The target is the JAB1/MPN/MOV34 metalloenzyme domain-containing protein from Candidatus Lokiarchaeota archaeon.

Target sequence: MNVYSRIKIRRSHLNILNEWALECAPMEAPALLVGKVETKNNGELIAIVSDVYPMPNIEQSTVRFQIDPEEYYKIFQAAEEENKLIVGIFHSHPMEAKPSGVDLPFMKLHGNIWVILSTTQQENRLKAYQYINDRLNKIKIEIVE

Starting minibinder sequence: MKFKKLSKKLQKEIKKLLKFFPSINGEMFEKIIDKLLDEIADNSDLSDDEKAKKFLKIIFKLF

Predicted structure:
């Protein structure tokens, strides 16, 4: 099981994601994060986001999101053609930037990085996680200029 | 076993997709493939891409 230590996200991409989250609030706003992975000497992974794809929440809910599997597959294929992969899933919360009990089954299902943005908190609004080995691990976010 | 009834191209694509879903164990995988084969039988003339999308739809419905 691959353990990530860090996800690198450009500020311009965070601006896109924040605007998407505000547009959808209080409904959860999902997005796919596409990029590449570097392997450190100790075997830990660093995700480097190169593209962000805001996605419709087909559930249209304040407490749950669902991504259209056909859109997921389309982005998966486009990424592979560029030697990239879906490195993470973003979604917004109208509460704290912390996985809910409803989130955990989805986080366990899709084992890459999860980035959560709170649309209501003043501090600690952006967090990243990986669910691995039945544990929720916190992932460092590095904002790239 | 039933997974091998799918084309080799589709088998390869499903293996790539499965890497994103580490919580799917062998028993779950067999059930997903059974469901996929049932849906393929109900809907003739699907391309391998359309079958891969159905595979993902089945996974996404688990949650």
């Amino acid at each position: 099981m691959n353990v990530y230590s860090r996800i690198k996200i450009r500020r311009s991409h965070l601006n896109i994601l924040n605007e998407w989250a505000l547009e959808c609030a209080p409904m959860e706003a999902p997005a796919l994060l596409v990029g590449k992975v570097e392997t450190k000497n100790n075997g830990e992974l660093i995700a480097i986001v190169s593209d962000v794809y805001p996605m419709p929440n087909i559930e249209q809910s304040t407490v749950r999101f669902q991504i259209d599997p056909e859109e997921y597959y389309k982005i998966f294929q486009a990424a592979e053609e560029e030697n990239k992969l879906i490195v993470g899933i973003f979604h917004s919360h109208p509460m704290e930037a912390k996985p809910s009990g409803v989130d955990l089954p989805f986080m366990k299902l899709h084992g890459n990085i999860w980035v959560i943005l709170s649309t209501t908190q003043q501090e600690n609004r952006l967090k990243a996680y990986q669910y691995i080995n039945d544990r929720l691990n916190k992932i460092k976010i590095e904002i790239v200029e | 076993m039933k997974f091998k009834k799918l084309s080799k191209k589709l088998q390869k694509e499903i293996k790539k997709l499965l890497k994103f879903f580490p919580s799917i164990n062998g028993e779950m995988f067999e059930k997903i493939i059974d469901k996929l084969l049932d849906e393929i039988a109900d809907n003739s003339d699907l391309s391998d891409d359309e079958k891969a999308k159905k595979f993902l739809k089945i996974i996404f419905k688990l949650f």

All structures and effects on binding described here are computed predictions that only experiments could confirm.

The first design changes the binder by Lys16→Asn/Phe20→Gln and is, by the model, about as likely to bind as the start, which remains the running best. Both positions lie in helix 1. Asn16 replaces a salt bridge to target Glu80 with a hydrogen bond. Gln20 still meets target Phe76 but gives up the ring's contacts with Leu85, Ile86, His110 and Asn112, along with a backbone hydrogen bond to Gly111. Binder Phe21 now reaches target Tyr72, which may offset some of the loss.

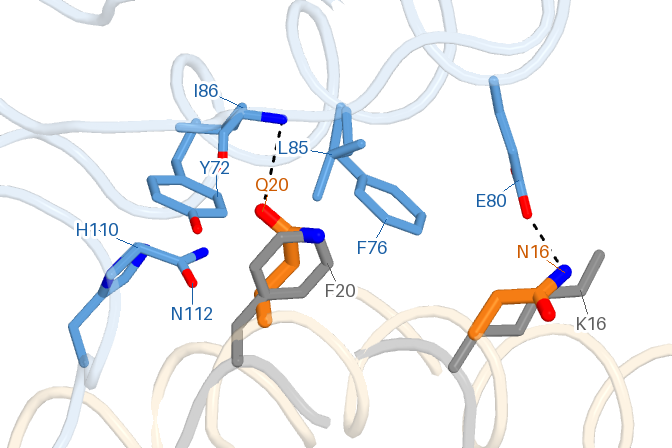
Lys16→Asn/Phe20→Gln near target Phe76, Glu80, Leu85 and Ile86, with old side chains gray, new ones orange and target residues blue. Only one of the repeated predictions is pictured each time, with dashes for its possible hydrogen bonds; a bond that most other predictions lack is treated as absent in the text.

With Lys53→Arg/Lys57→Ile/Phe63→Tyr, the model finds binding much less likely. In helix 3, Arg53 keeps the lysine's contacts with target Glu70 and Tyr73, but uncharged Ile57 loses the salt bridge to Glu70. At the binder's C-terminus, Tyr63 no longer touches target Pro105, and elsewhere binder Asp49 lets go of target Tyr73. Any of these losses could contribute.

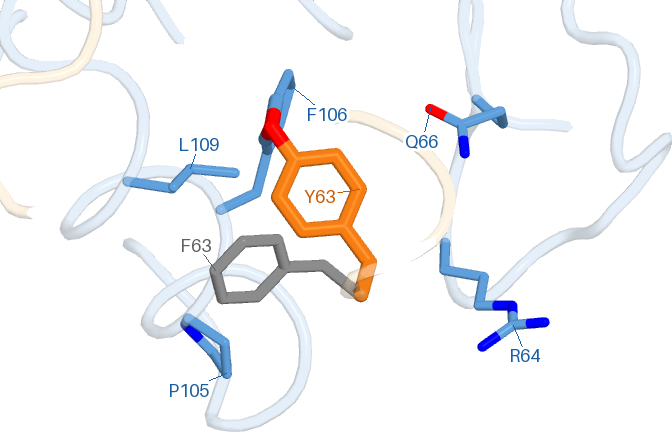
Phe63→Tyr beside target Pro105, Phe106 and Leu109.

Lys53→Asn on its own makes the design less likely to bind, by the model. The asparagine lies against target Glu70 and Tyr73 just as the lysine does, so the contacts do not explain the drop. Possibly a short, polar side chain covers the tyrosine ring less well than lysine's long hydrocarbon stem.

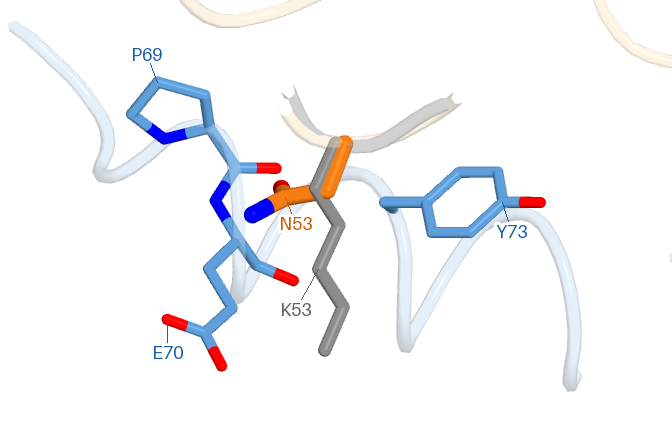
Lys53→Asn with target Pro69, Glu70 and Tyr73.

The next design, Phe20→Met/Phe63→Val, is more likely to bind according to the model and becomes the running best. Flexible, nonpolar Met20 stays on the hydrophobic patch formed by target Phe76, Leu85 and Ile86 while releasing His110, Gly111 and Asn112. Val63 touches target Pro105, Phe106 and Leu109 as the larger ring did, and binder Phe21 gains target Tyr72. Neither position seems to require phenylalanine, though the gain cannot be assigned to either change.

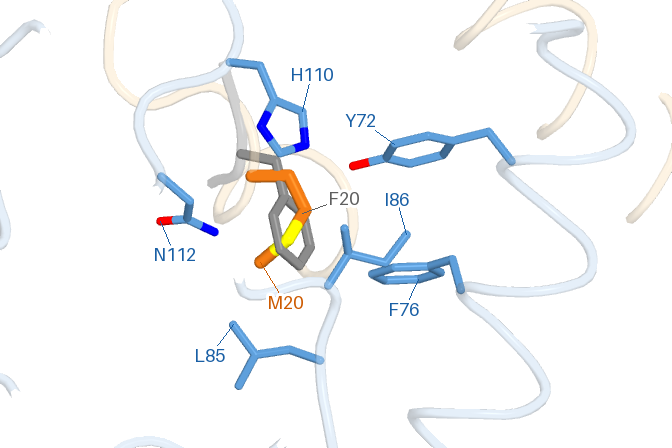
Phe20→Met among target Phe76, Leu85, Ile86 and His110.

Adding Leu17→Tyr/Lys57→Val to this design leaves it far less likely to bind in the model. Leu17, in helix 1, spans target Tyr73 and Phe76, whereas the bulkier tyrosine meets only Tyr73. Val57 loses the salt bridge to target Glu70 and just grazes Pro69. The binder also shifts on the surface: its Glu13 leaves target Tyr73, and its Lys19 pairs with target Glu80, apparently without making up for the losses.

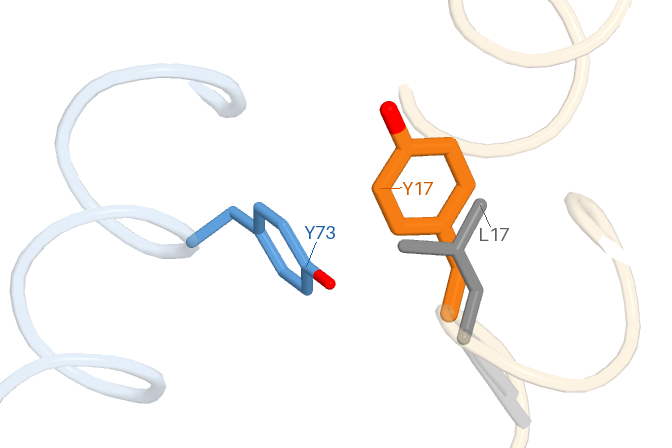
Leu17→Tyr beside target Tyr73, with the old binder laid onto the new pose.

For Met20→Ser/Ala52→Leu, the modelled chance of binding falls sharply. Ser20 makes a backbone hydrogen bond to target Gly111 but no longer covers Phe76, Leu85 and Ile86. In helix 3, Leu52 touches target Tyr73 as the alanine did, while binder Glu13 and Leu17 lose that ring. The cost may come from the vacated hydrophobic patch, from crowding around Tyr73, or from both.

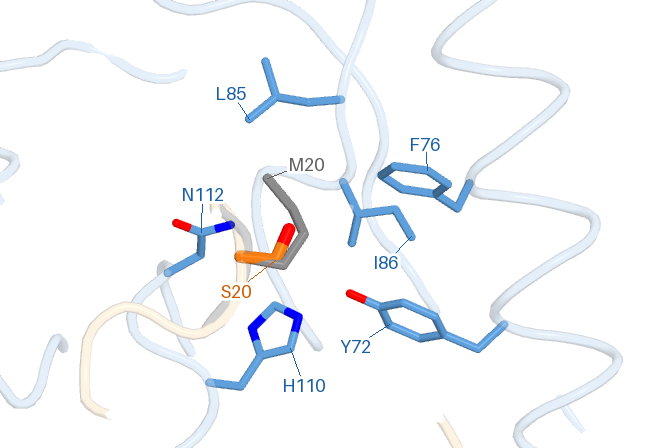
Met20→Ser with target Phe76, Leu85 and Ile86.

Lys16→His/Leu17→Val/Lys53→Gly gives a design that the model considers much less likely to bind. His16 stays against target Phe76 and Glu80 and adds a hydrogen bond to the latter. The other changes remove nonpolar bulk: Val17 no longer reaches target Phe76, and Gly53, having no side chain, loses its hold on target Glu70 and Tyr73. Thinner coverage of these aromatic rings plausibly outweighs the new bond.

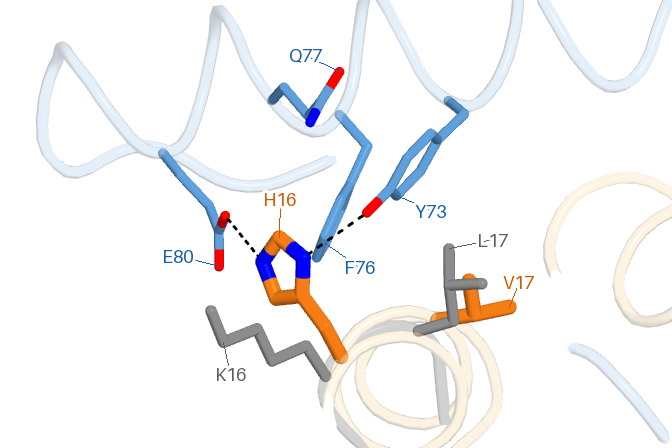
Lys16→His/Leu17→Val near target Tyr73, Phe76 and Glu80, with the old binder laid onto the new pose.

After Phe21→Tyr/Leu56→Tyr/Phe60→Lys, binding is far less likely by the model, which cannot place the binder reliably. Only the old contacts offer a clue. In the running best, loop residue Phe21 and helix 3 residues Leu56 and Phe60 converge on target Tyr72, and Phe60 also covers target Ile67, Pro69 and Phe106. A charge and extra hydroxyl groups probably suit this largely nonpolar surface poorly.

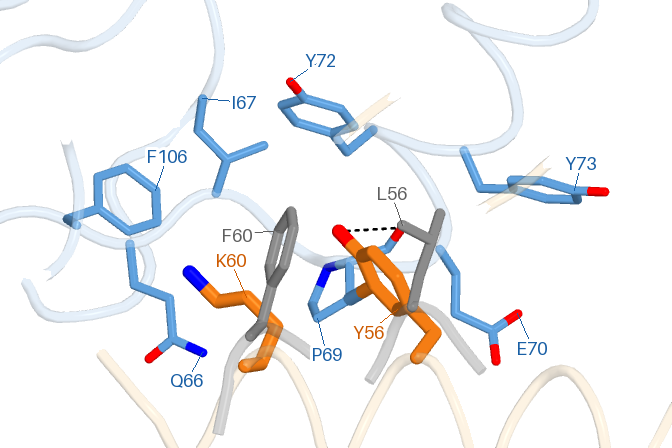
Leu56→Tyr/Phe60→Lys with target Pro69, Tyr72, Tyr73 and Phe106.

The design carrying Glu13→Tyr/Lys57→Leu/Phe60→Asp is also much less likely to bind, by the model, and its position on the target is uncertain. The changes remove the glutamate that hydrogen-bonds to target Tyr73, the lysine that pairs with target Glu70, and the ring that lies over target Pro69 and Tyr72. An aspartate would be costly to bury there, although its share of the effect is unknown.

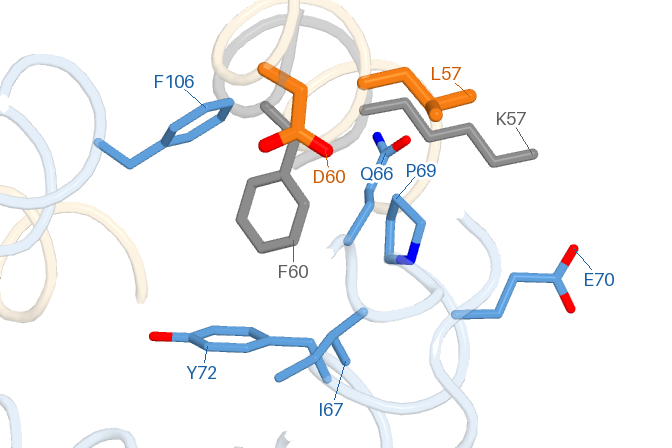
Lys57→Leu/Phe60→Asp near target Pro69, Glu70, Tyr72 and Phe106.

Glu13→Lys/Leu17→Val/Ser23→Thr makes binding less likely in the model. Lys13 removes a negative charge close to target Glu80, but it also loses the hydrogen bond to target Tyr73 and only brushes that residue. Val17 keeps target Phe76 and drops Tyr73. In the loop after helix 1, Thr23 retains the hydrogen bond to the backbone of target Lys108 and adds one to Leu109. The looser grip on Tyr73 may matter more than that addition.

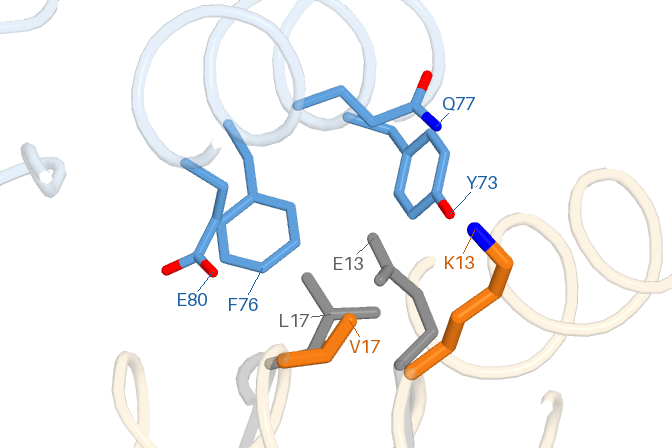
Glu13→Lys/Leu17→Val beside target Tyr73, Phe76, Gln77 and Glu80.

With Leu17→Phe/Ala52→Val/Phe60→Leu, the design is far less likely to bind, by the model, and no dependable arrangement of the complex emerges. Every replacement is hydrophobic, so shape is a likelier cause than polarity. Binder positions 17 and 52 both grow where they face target Tyr73, while position 60 gives up its broad ring against target Tyr72 and Phe106.

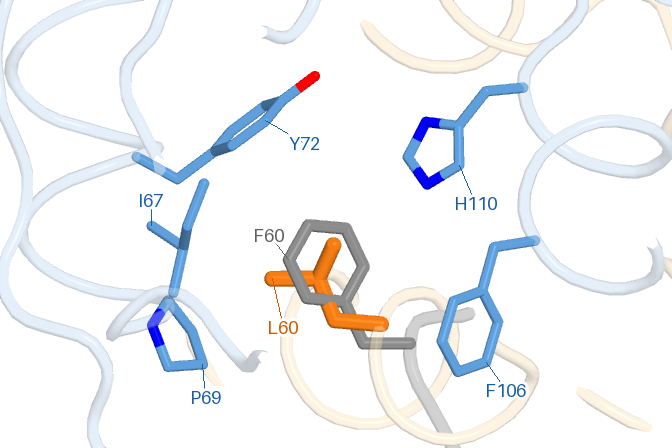
Phe60→Leu among target Ile67, Pro69, Tyr72 and Phe106.

Next comes Ser23→Ala/Lys57→Leu/Phe60→Ala, which the model judges much less likely to bind. Ala23 touches target Leu109 but has no hydroxyl for the backbone of Lys108. Leu57 keeps target Pro69 and loses Glu70. Ala60 makes only glancing contact with target Gln66 and Phe106, leaving most of the ring's former site uncovered. Polar and hydrophobic contacts disappear together, so their costs cannot be separated.

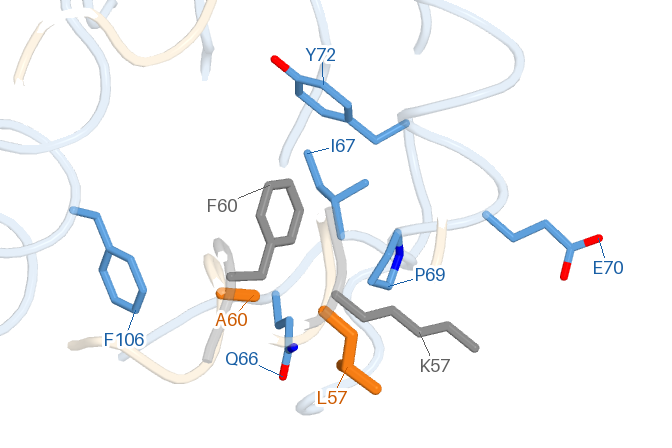
Lys57→Leu/Phe60→Ala with target Gln66, Pro69, Glu70 and Phe106.

The single change Met20→Tyr makes the design more likely to bind, by the model, and joins Val63 in the running best. Tyr20 preserves methionine's contacts with target Phe76, Leu85 and Ile86, reaches His110, and restores the backbone hydrogen bond to Gly111. It also hydrogen-bonds to the backbone of target Ile86. Tyrosine probably suits this site because its ring covers the nonpolar patch while its hydroxyl finds a polar partner at the edge.

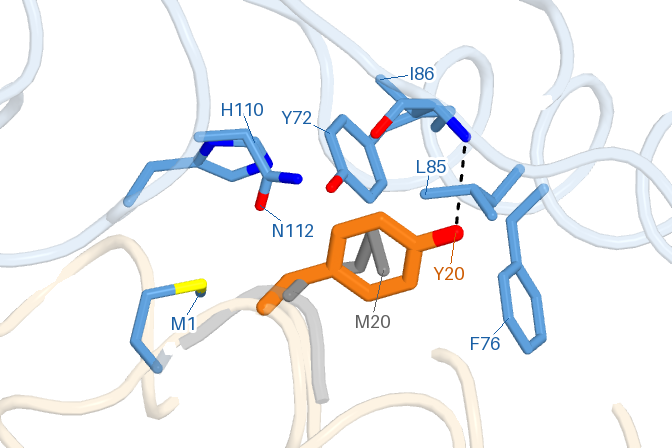
Met20→Tyr among target Phe76, Leu85, Ile86 and His110.

On that background, Lys35→Glu/Lys53→Ile/Ile59→Val raises the modelled likelihood of binding, and all three changes enter the running best. Position 35, in helix 2, has no lasting contact with the target before or after. Ile53 meets target Glu70 and Tyr73 as the lysine did, and Val59, in helix 3, stays on target Leu109. These unchanged partners leave the gain unexplained. Isoleucine may offer Tyr73 a better nonpolar surface, but it is not tested alone.

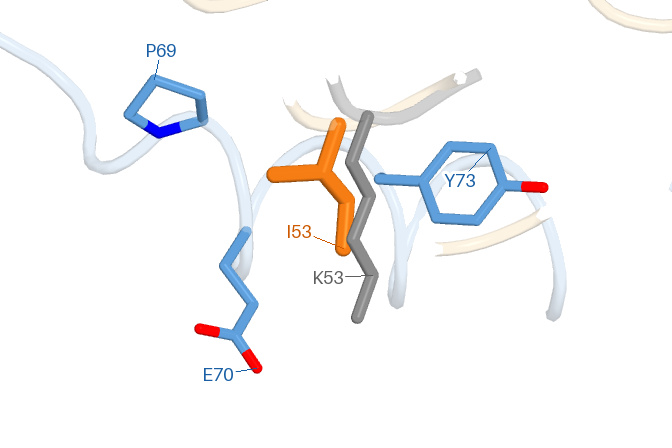
Lys53→Ile beside target Pro69, Glu70 and Tyr73.

Phe21→Met/Ser23→Trp, in the loop after helix 1, yields a design much less likely to bind in the model. Met21 keeps target Leu109 but loses His110. Trp23 still hydrogen-bonds to the backbone of target Lys108 and now leans against Lys108 and Leu109. Meanwhile binder Ile24, Leu56 and Phe60 lose target Leu109, Tyr72 and Phe106, respectively, suggesting that reshaping the loop also disturbs how helix 3 sits.

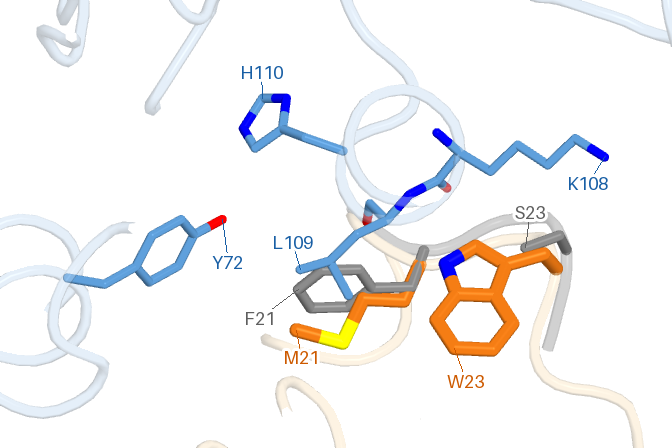
Phe21→Met/Ser23→Trp with target Tyr72, Lys108, Leu109 and His110.

Ile24→Leu leaves the design about as likely to bind as before, by the model, so the running best keeps its isoleucine. Either side chain rests against target Leu109 from the binder's loop. They match in size and hydrophobicity, and this contact appears indifferent to where the chain branches.

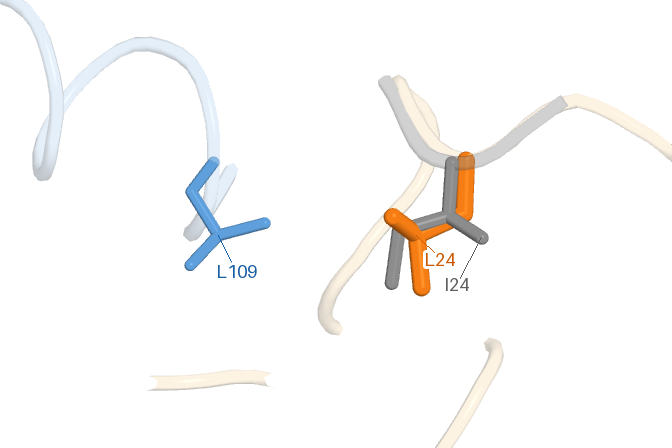
Ile24→Leu next to target Leu109.

With Lys19→Val/Leu56→Tyr, the model rates binding as less likely. Position 19, in helix 1, only skims target Met1 in either form. Leu56 lies against target Tyr72 and Tyr73, whereas Tyr56 meets Pro69 and Tyr72. Binder Phe60 loses target Pro69 and gains Leu109, while binder Leu17 and Ile24 part from target Tyr73 and Leu109, respectively. The larger ring may be displacing its neighbors.

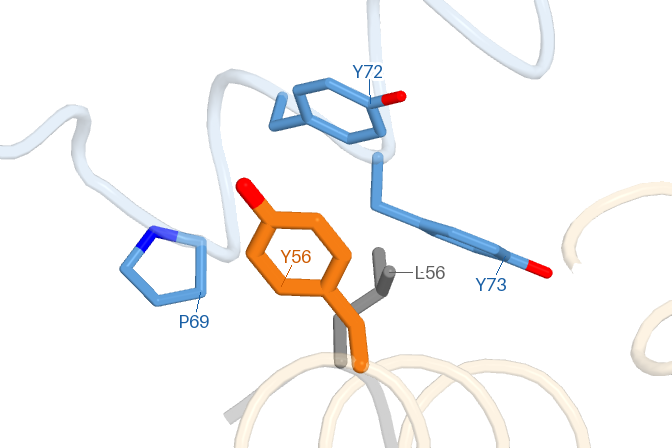
Leu56→Tyr beside target Pro69, Tyr72 and Tyr73.

The design with Leu17→Phe/Leu56→Lys/Phe60→His is far less likely to bind, by the model, and its placement is too uncertain to read new contacts. In the running best, these positions cover target Pro69, Tyr72, Tyr73, Phe76 and Phe106. A charged lysine and a more polar histidine would be expected to match that surface poorly, and extra bulk at binder position 17 may add strain.

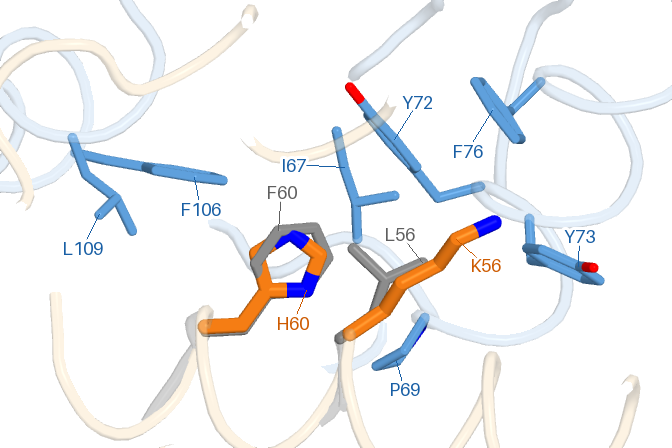
Leu56→Lys/Phe60→His near target Pro69, Tyr72, Tyr73 and Phe106, with the variant laid onto the earlier design's pose.

The best design overall carries Phe20→Tyr/Lys35→Glu/Lys53→Ile/Ile59→Val/Phe63→Val. By the model it is far more likely to bind than the start, and its interface is predicted with confidence.

Final sequence: MKFKKLSKKLQKEIKKLLKYFPSINGEMFEKIIDELLDEIADNSDLSDDEKAIKFLKIVFKLV

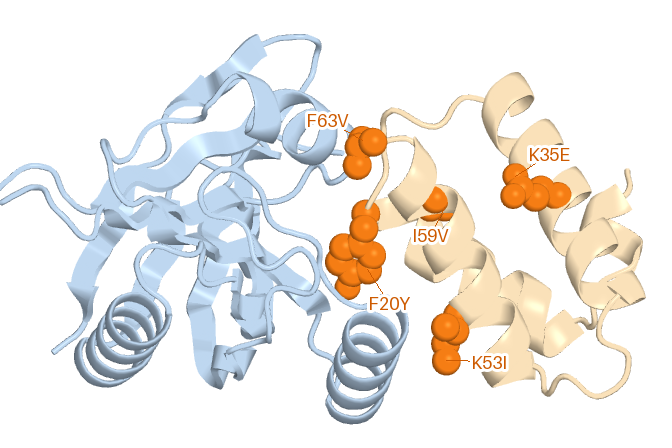
The whole final complex, with the target pale blue, the binder pale orange and side chains that differ from the start as orange spheres.

The predictions favor a binder that covers target Pro69, Tyr72, Tyr73, Phe76, Phe106 and Leu109 with closely fitted nonpolar side chains. On the binder, that means leucines at 17 and 56, phenylalanines at 21 and 60, and a small alanine at 52, though the evidence for these comes from combined changes. The clearest single preference is tyrosine at 20, which covers target Phe76, Leu85 and Ile86 and hydrogen-bonds to the backbone. Isoleucine at 53 and valines at 59 and 63 belong to favored combinations, and position 24 accepts isoleucine or leucine.

Around this core, the best design keeps polar links from binder Lys16 to target Glu80, Ser23 to the backbone of target Lys108, and Asp49 to target Tyr73 and Gln77. Binder Lys57 also seems worth keeping, although it is never changed alone and its salt bridge is absent from the final model. The predictions disfavor designs that put charge at 56 or 60, resize 17, enlarge 52, 56 or 23, remove the ring at 21 or 60, or shorten 20 to serine or 53 to asparagine or glycine.